This site on the pyridoxamine 5'-phosphate oxidase N-terminal domain-containing protein poses a problem of mixed chemistry. Acidic and basic side chains lie among aromatic rings, aliphatic patches and exposed backbone, so a binder has to cover nonpolar surface while compensating the polar groups it takes out of water.

The target sequence is: MAPNIATNTAVSRDELLDFVRPRHRAILLTRRTDGSPQASPLTCGVDDSGRIVVSTYPERAKTRNAKRDERVSLVVLSDEWNGPWVQIDGTAEVIDSPDSVEPLVEYFRNISGEHPDWDEYREAMVKQGKSIIRVTPVRWGPVATGGFPARLAAE

We start from an 84-residue minibinder: DYDEDNRAYLIRALENALDMIERYPEYFGGIDVEAIRAMLRKLEARPPDAIDYASFFVSGLYAEMRKQMGEKLFNKVYITYFLN

Structure prediction before any mutation:
Amino acid sequence: MAPNIATNTAVSRDELLDFVRPRHRAILLTRRTDGSPQASPLTCGVDDSGRIVVSTYPERAKTRNAKRDERVSLVVLSDEWNGPWVQIDGTAEVIDSPDSVEPLVEYFRNISGEHPDWDEYREAMVKQGKSIIRVTPVRWGPVATGGFPARLAAE
Amino acid sequence: DYDEDNRAYLIRALENALDMIERYPEYFGGIDVEAIRAMLRKLEARPPDAIDYASFFVSGLYAEMRKQMGEKLFNKVYITYFLN
């Protein structure tokens, strides 16, 4: 049985989006008022323009922080603990209800495909007052895999 | 503030569960709706340990709703009601 080998792979924007699009587990890092990081695990998607999208509520810490300071980071994870991951640094835009409804439809479609009843989904998004945090990537990568350092595996 | 953020999340989770139950009543006849409402009242009253009690309650509620609706359909629509 060969050990997992730690890797780092630089990726273009298109390669980044190909990596992120099928992955929906992420950690969002926002900045508190004192500049310290606040980390939030969440489910992410990608819109048609290549922005990383998160649904949220207006009162949540991640939302209030992103409204105040648009500089955010995302760590997009694989489902496997030792699977590849990427950090994305970007700028956040918060879209509140009801303007969030169509971005939320796109978010659902990206993660889960067609909703059985889009009228129900839209109505629920308005009733819940859901917001979107939408992140434009500025810099990213490498795509990294945890594992055995390559120098040790050459033994 | 972690406690207030967690409380807000748990309140939303319980409210959304009630909405999902109301929307899909044919699947959730075995769910104790009054227990959900009681937990909401407990969170709003802010007694000690309310967050811990509600966290366990929500976890069990999700598991039971998944069981009653079936995993495939539940996973497809739960992001309407429980995600983030």

Every structure and outcome here comes from computation, and none from measurement.

## Trial 1: D5->K + K76->R

D5->K + K76->R is a large predicted loss for binding. In the starting design, D5 on binder helix 1 forms a salt bridge with target R60 and hydrogen-bonds to the backbone of A61. On helix 4, K76 reaches the backbone of target S112 and E114. The variant has no reliable placement. Lysine facing arginine suggests repulsion, but either change could be responsible.

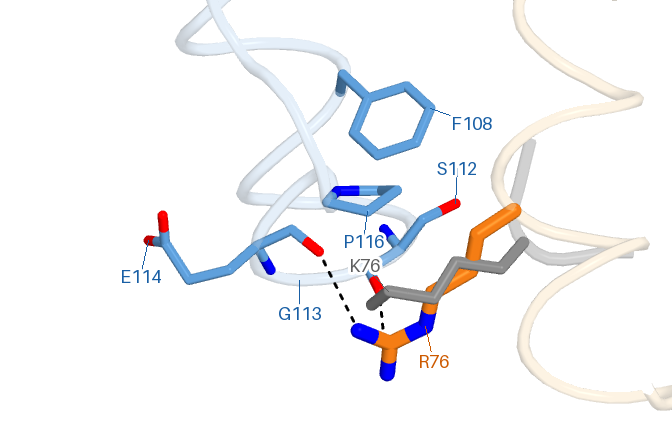
K76->R near target S112, E114 and P116, with the old side chain gray, the new one orange and target residues blue. The close-ups each come from a single predicted structure, whose polar contacts are dashed; the description keeps to bonds found in a majority of the models.

## Trial 2: N16->T + N84->L

In the modelled complex, N16->T + N84->L binds far less favorably than the working design. Binder N16, on helix 1, hydrogen-bonds to target Y57, while the terminal N84 does so with target T43, S55 and Y107. Threonine has less reach and leucine has no polar side-chain atoms, so both could contribute to the failure to dock convincingly.

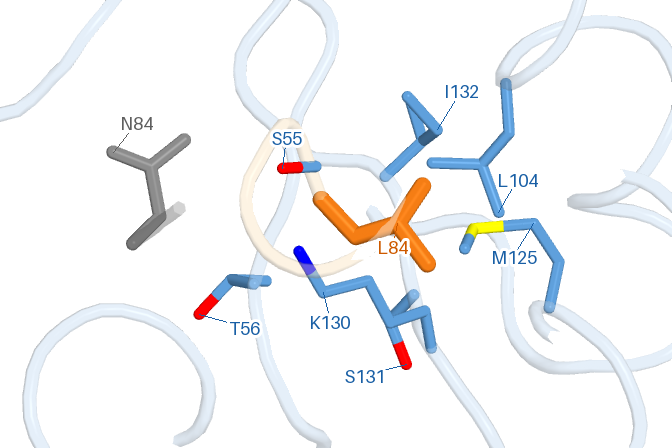
N84->L, overlaid on the earlier pose, near target S55, T56 and K130.

## Trial 3: R12->Q

Honestly, R12->Q looks like a big step backward in the prediction. From helix 1, R12 lies against target Y57, pairs with E59 and hydrogen-bonds to the backbone of Q128. Glutamine is shorter and neutral, and probably cannot span these partners, though there is no trustworthy structure to check.

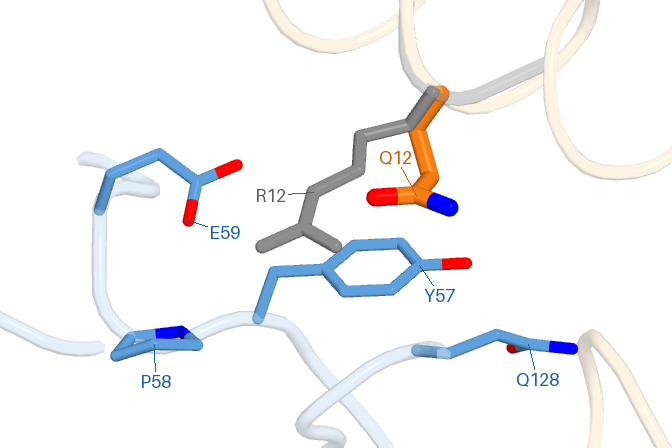
R12->Q, overlaid on the earlier pose, near target Y57, E59 and Q128.

## Trial 4: K76->L

K76->L is a heavy computed loss for binding, and leaves the binder's position uncertain. Leucine might still cover target P116, as lysine does, but it has no amine to offer the backbone of S112 and E114. A branched, greasy side chain may simply fit poorly against this polar loop.

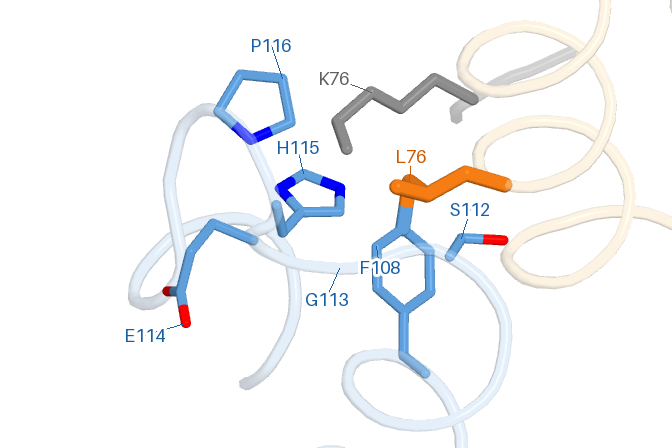
K76->L beside target S112, E114 and P116.

## Trial 5: R12->I + Y24->N

The R12->I + Y24->N variant is predicted to bind much less favorably than the working design. Isoleucine cannot keep the salt bridge to target E59. Binder Y24, in the loop after helix 1, leans on target E120 and hydrogen-bonds to it, which asparagine may be too short to do. No dependable complex emerges, and the effects cannot be separated.

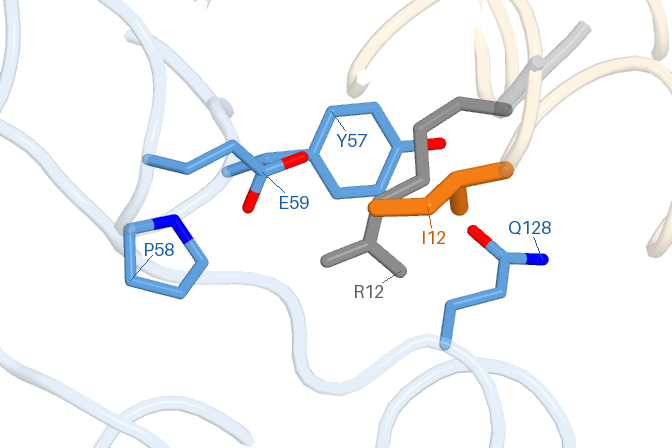
R12->I, overlaid on the earlier pose, beside target Y57, E59 and Q128.

## Trial 6: T80->F

T80->F looks like a major setback in the model. On helix 4, T80 sits against target Y121 and hydrogen-bonds to H115, while its backbone engages target Q128. The variant finds no convincing fit. My inference is that a phenyl ring is too bulky where the binder's main chain approaches so closely.

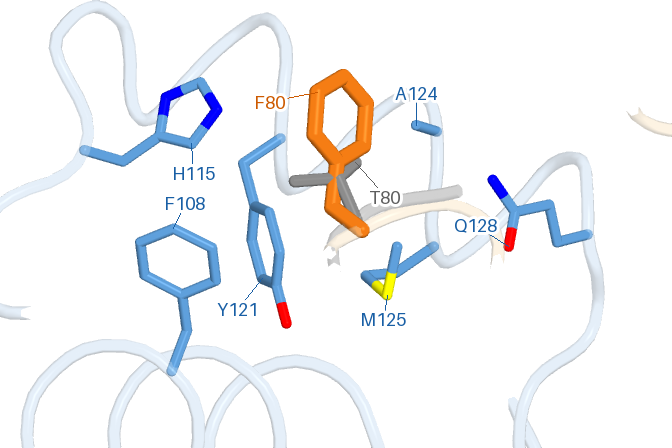
T80->F among target H115, Y121 and Q128.

## Trial 7: Y24->R

Y24->R is predicted to be a severe loss for binding. Arginine beside target E120 sounds attractive, yet the binder no longer docks reliably. The tyrosine's ring and hydroxyl may provide a geometry that a flexible cation cannot, but the contacts do not explain so large an effect.

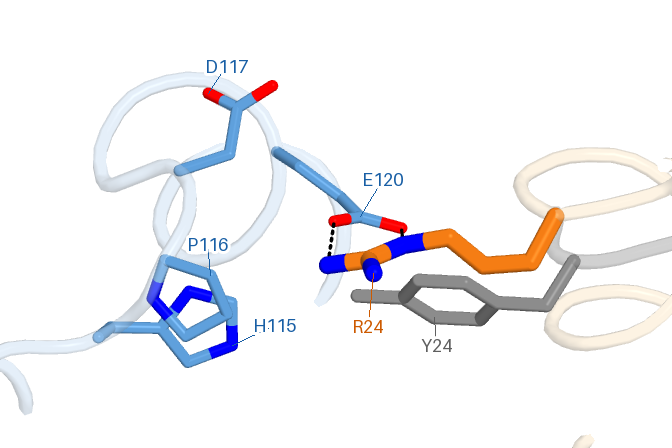
Y24->R near target D117 and E120.

## Trial 8: D19->A

The D19->A variant is predicted to bind less favorably than the working design. D19 on helix 1 forms a salt bridge with target K127, whereas alanine makes no lasting contact. Binder Y24 also stops packing against target E120. The charge pair probably helps seat this end of the helix.

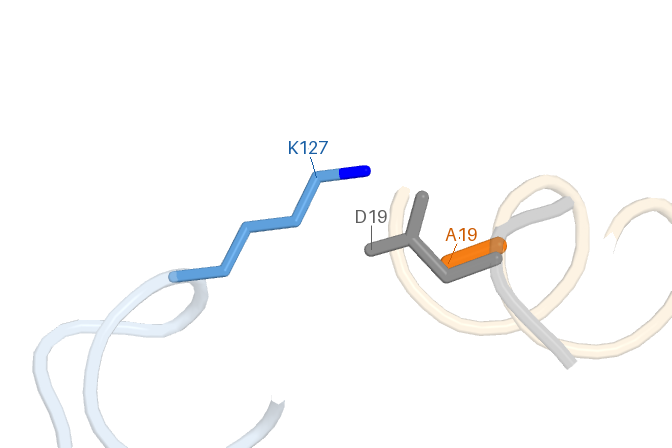
D19->A opposite target K127.

## Trial 9: Y81->N

Frankly, Y81->N looks like a long step backward in the calculation. Y81 on helix 4 hydrogen-bonds to target E120, and with asparagine there the complex is poorly defined. The shorter side chain presumably falls short of the glutamate, though losing the ring's bulk could matter as much.

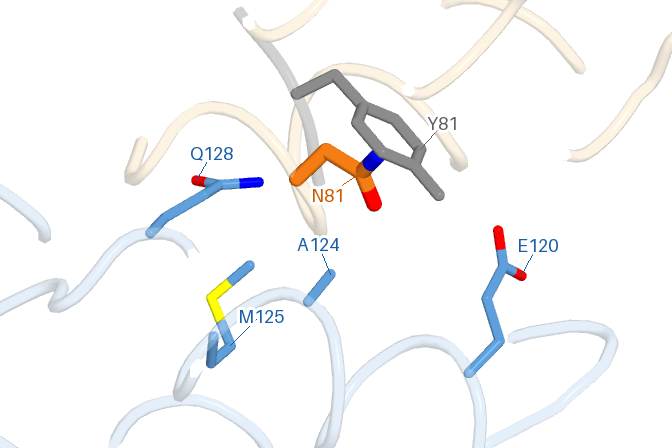
Y81->N, overlaid on the earlier pose, near target E120, A124 and Q128.

## Trial 10: A8->L

A8->L is a predicted gain for binding. Alanine on helix 1 only grazes target E59, while leucine rests against it, and the backbone of binder N84 picks up a hydrogen bond to target K62. Glutamate has a nonpolar stem, which leucine can plausibly cover while leaving the carboxylate paired with binder R12. L8 joins the working design.

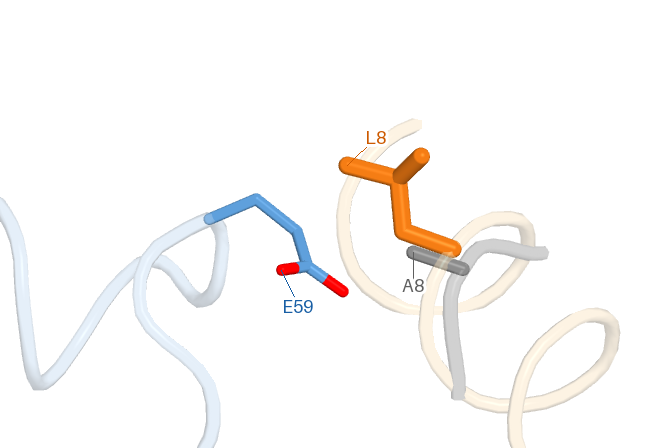
A8->L beside target E59.

## Trial 11: R12->E + I79->P

In the computed complex, R12->E + I79->P binds far less favorably than the working design, with no credible docking. The first change puts an acid opposite target E59. The second replaces a side chain nestled against target F108 and I111 with proline, which may distort helix 4. Either might be enough.

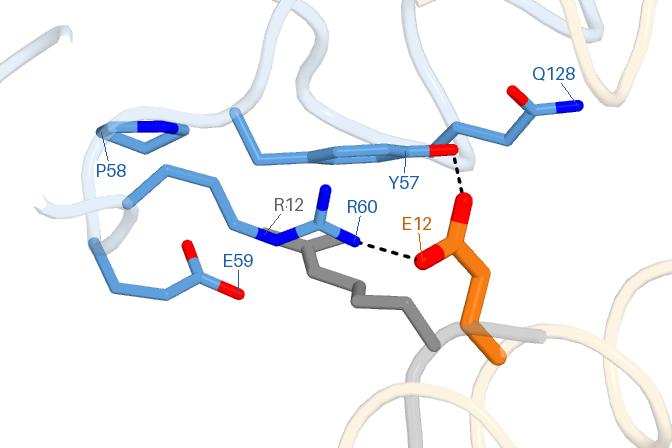
R12->E near target Y57, E59 and R60.

## Trial 12: R12->H

Honestly, R12->H looks like a wash in the prediction. Histidine keeps the packing against target Y57 and trades the links to E59 and Q128 for packing and a hydrogen bond with R60. Binder E22 gains a salt bridge to target K127, while binder D5 loses its bridge to R60 and binder K76 its bonds to the target backbone. These shifts apparently cancel, so the E59 salt bridge is replaceable. The working design keeps R12.

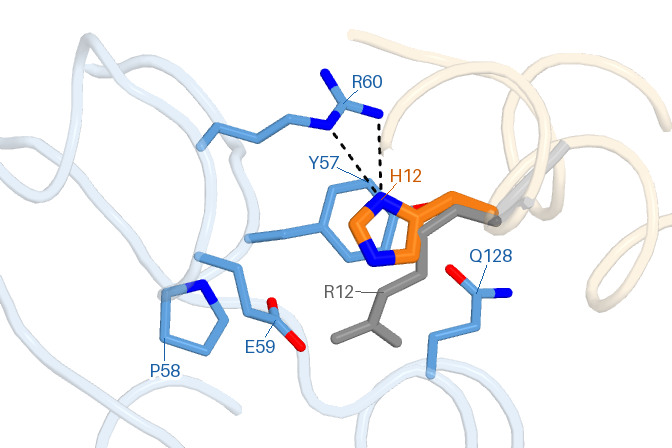
R12->H among target Y57, E59, R60 and Q128.

## Trial 13: L83->V

L83->V is a computed gain for binding. In the binder's tail, L83 touches target T43 and Y107, and its backbone bonds to K130. Valine lies against target Y57 instead, and binder F82 takes over the leucine's former contacts. This repacking seems to outweigh the hydrogen bonds lost from binder K76 and T80 to target S112, E114 and H115. V83 is carried forward.

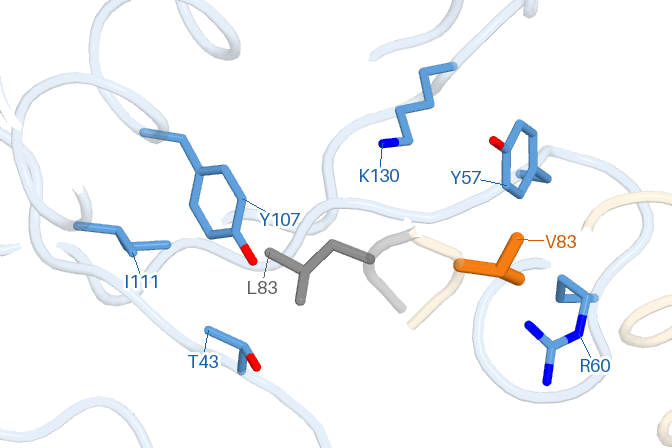
L83->V among target T43, Y57, Y107 and K130.

## Trial 14: Y2->D + K42->A

In the modelled complex, Y2->D + K42->A binds more favorably than the working design. Y2, at the start of helix 1, has no persistent partner, but aspartate forms a salt bridge with target R32. Position 42 on helix 2 makes no lasting target contact before or after. Binder I79 gains packing with target I111, and the T80 backbone bonds to target K130, while binder D19 loses its packing against K127. The new charge pair is the tempting explanation, but neither change is tested alone. Both are kept.

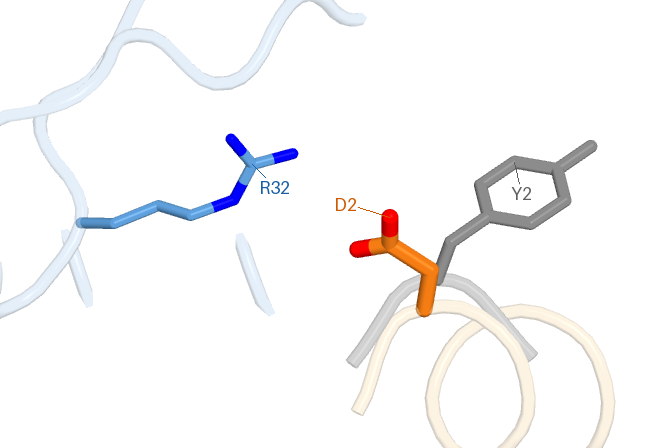
Y2->D opposite target R32.

## Trial 15: Y24->H

Y24->H looks like a step backward in the model. By now binder Y24 only brushes target E120, and histidine restores both packing and a hydrogen bond. However, neighboring binder R23 switches its salt bridge from target E120 to E123 and comes close to the positive K127. That rearrangement may cost more than histidine earns.

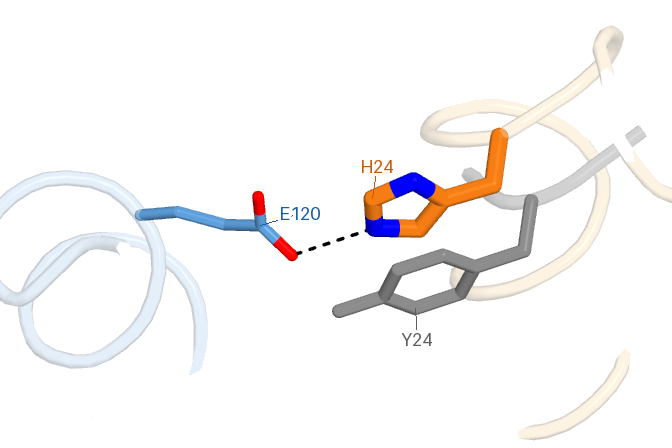
Y24->H beside target E120.

## Trial 16: D2->E + Y9->E

D2->E + Y9->E is a large predicted loss for binding, with no settled binding mode. The first change lengthens the acid paired with target R32. The second removes a helix 1 ring that lies against target R60. I suspect the missing ring, since glutamate offers arginine no comparable flat surface, but this trial cannot isolate it.

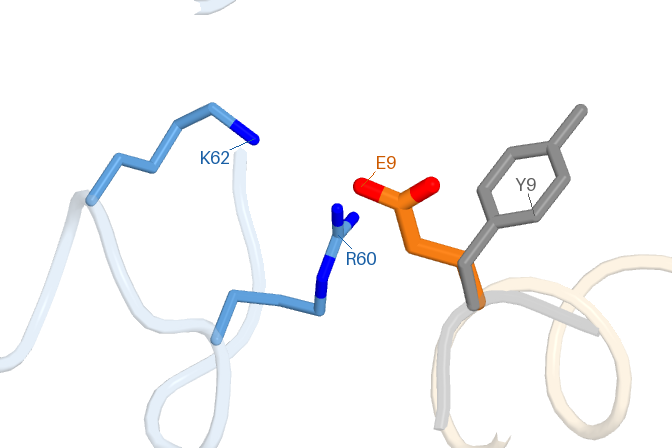
Y9->E, overlaid on the earlier pose, near target R60 and K62.

## Trial 17: R12->H + I79->M

The R12->H + I79->M variant is predicted to bind less favorably than the working design. Histidine hydrogen-bonds to target E59 and R60, and methionine adds target Y107 to the packing with F108 and I111. Binder T80 and Y81 also regain hydrogen bonds to target H115 and E120. Against that, the salt bridges from binder R12 and D5 disappear, T80 loses its backbone bond to target K130, and binder F82 leaves target T43. Histidine alone is neutral in an earlier background, which casts suspicion on methionine or the combination without settling the matter.

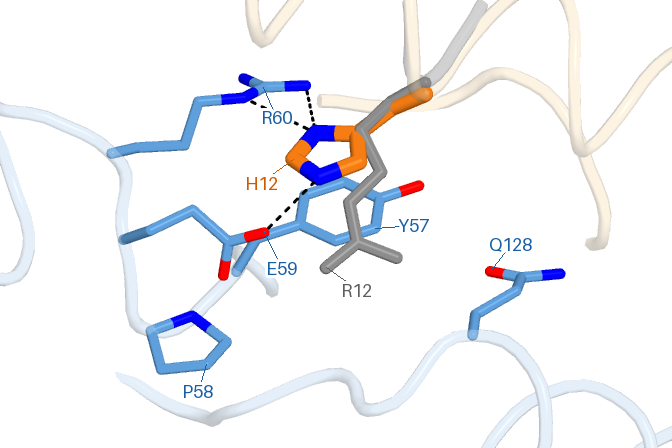
R12->H near target Y57, E59 and R60.

## What the target wants

The best design is the one from trial 14, carrying Y2->D + A8->L + K42->A + L83->V. It is predicted to bind far better than the start, through a confidently modelled interface.

Its sequence is: DDDEDNRLYLIRALENALDMIERYPEYFGGIDVEAIRAMLRALEARPPDAIDYASFFVSGLYAEMRKQMGEKLFNKVYITYFVN

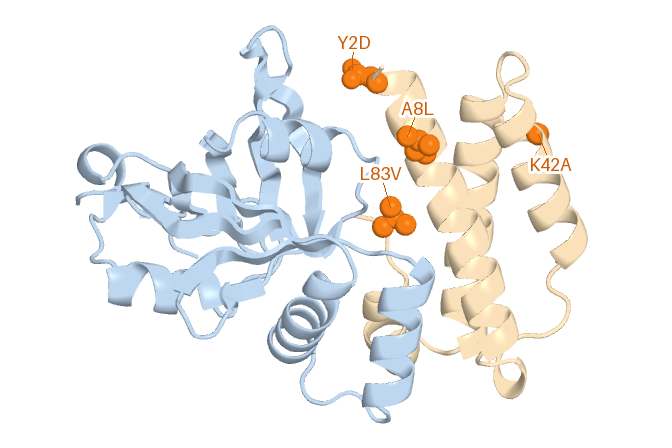
The final complex, with the target pale blue, the binder pale orange and the side chains that differ from the start as orange spheres.

Along helix 1, the predictions favor complementary charges: binder D2, D5 and D19 face target R32, R60 and K127, while binder R12 and R23 face target E59 and E120. They also favor covering charged side chains with nonpolar surface, as binder L8 does for target E59 and binder Y9 for R60. Binder N16 supplies an amide for target Y57. At position 12, histidine is the only tolerated replacement tried, perhaps because, like arginine, it can both stack and hydrogen-bond.

In helix 4 and the tail, the favored binder has lysine at 76, isoleucine at 79 against target F108 and I111, and a compact threonine at 80 against target Y121. A small hydrophobe at 83 lets binder F82 settle on target T43 and Y107, and the polar N84 bonds to the target's strand backbone.

The predictions argue against leucine at 76, a bulky ring at 80, removing the acid at 19, and the replacements tried for the tyrosines at 24 and 81. Charge reversals at 5 and 12, glutamate at 9, proline at 79 and leucine at 84 also look risky, though each is seen only alongside another change. Above all, judge a new contact together with what it displaces elsewhere in the interface.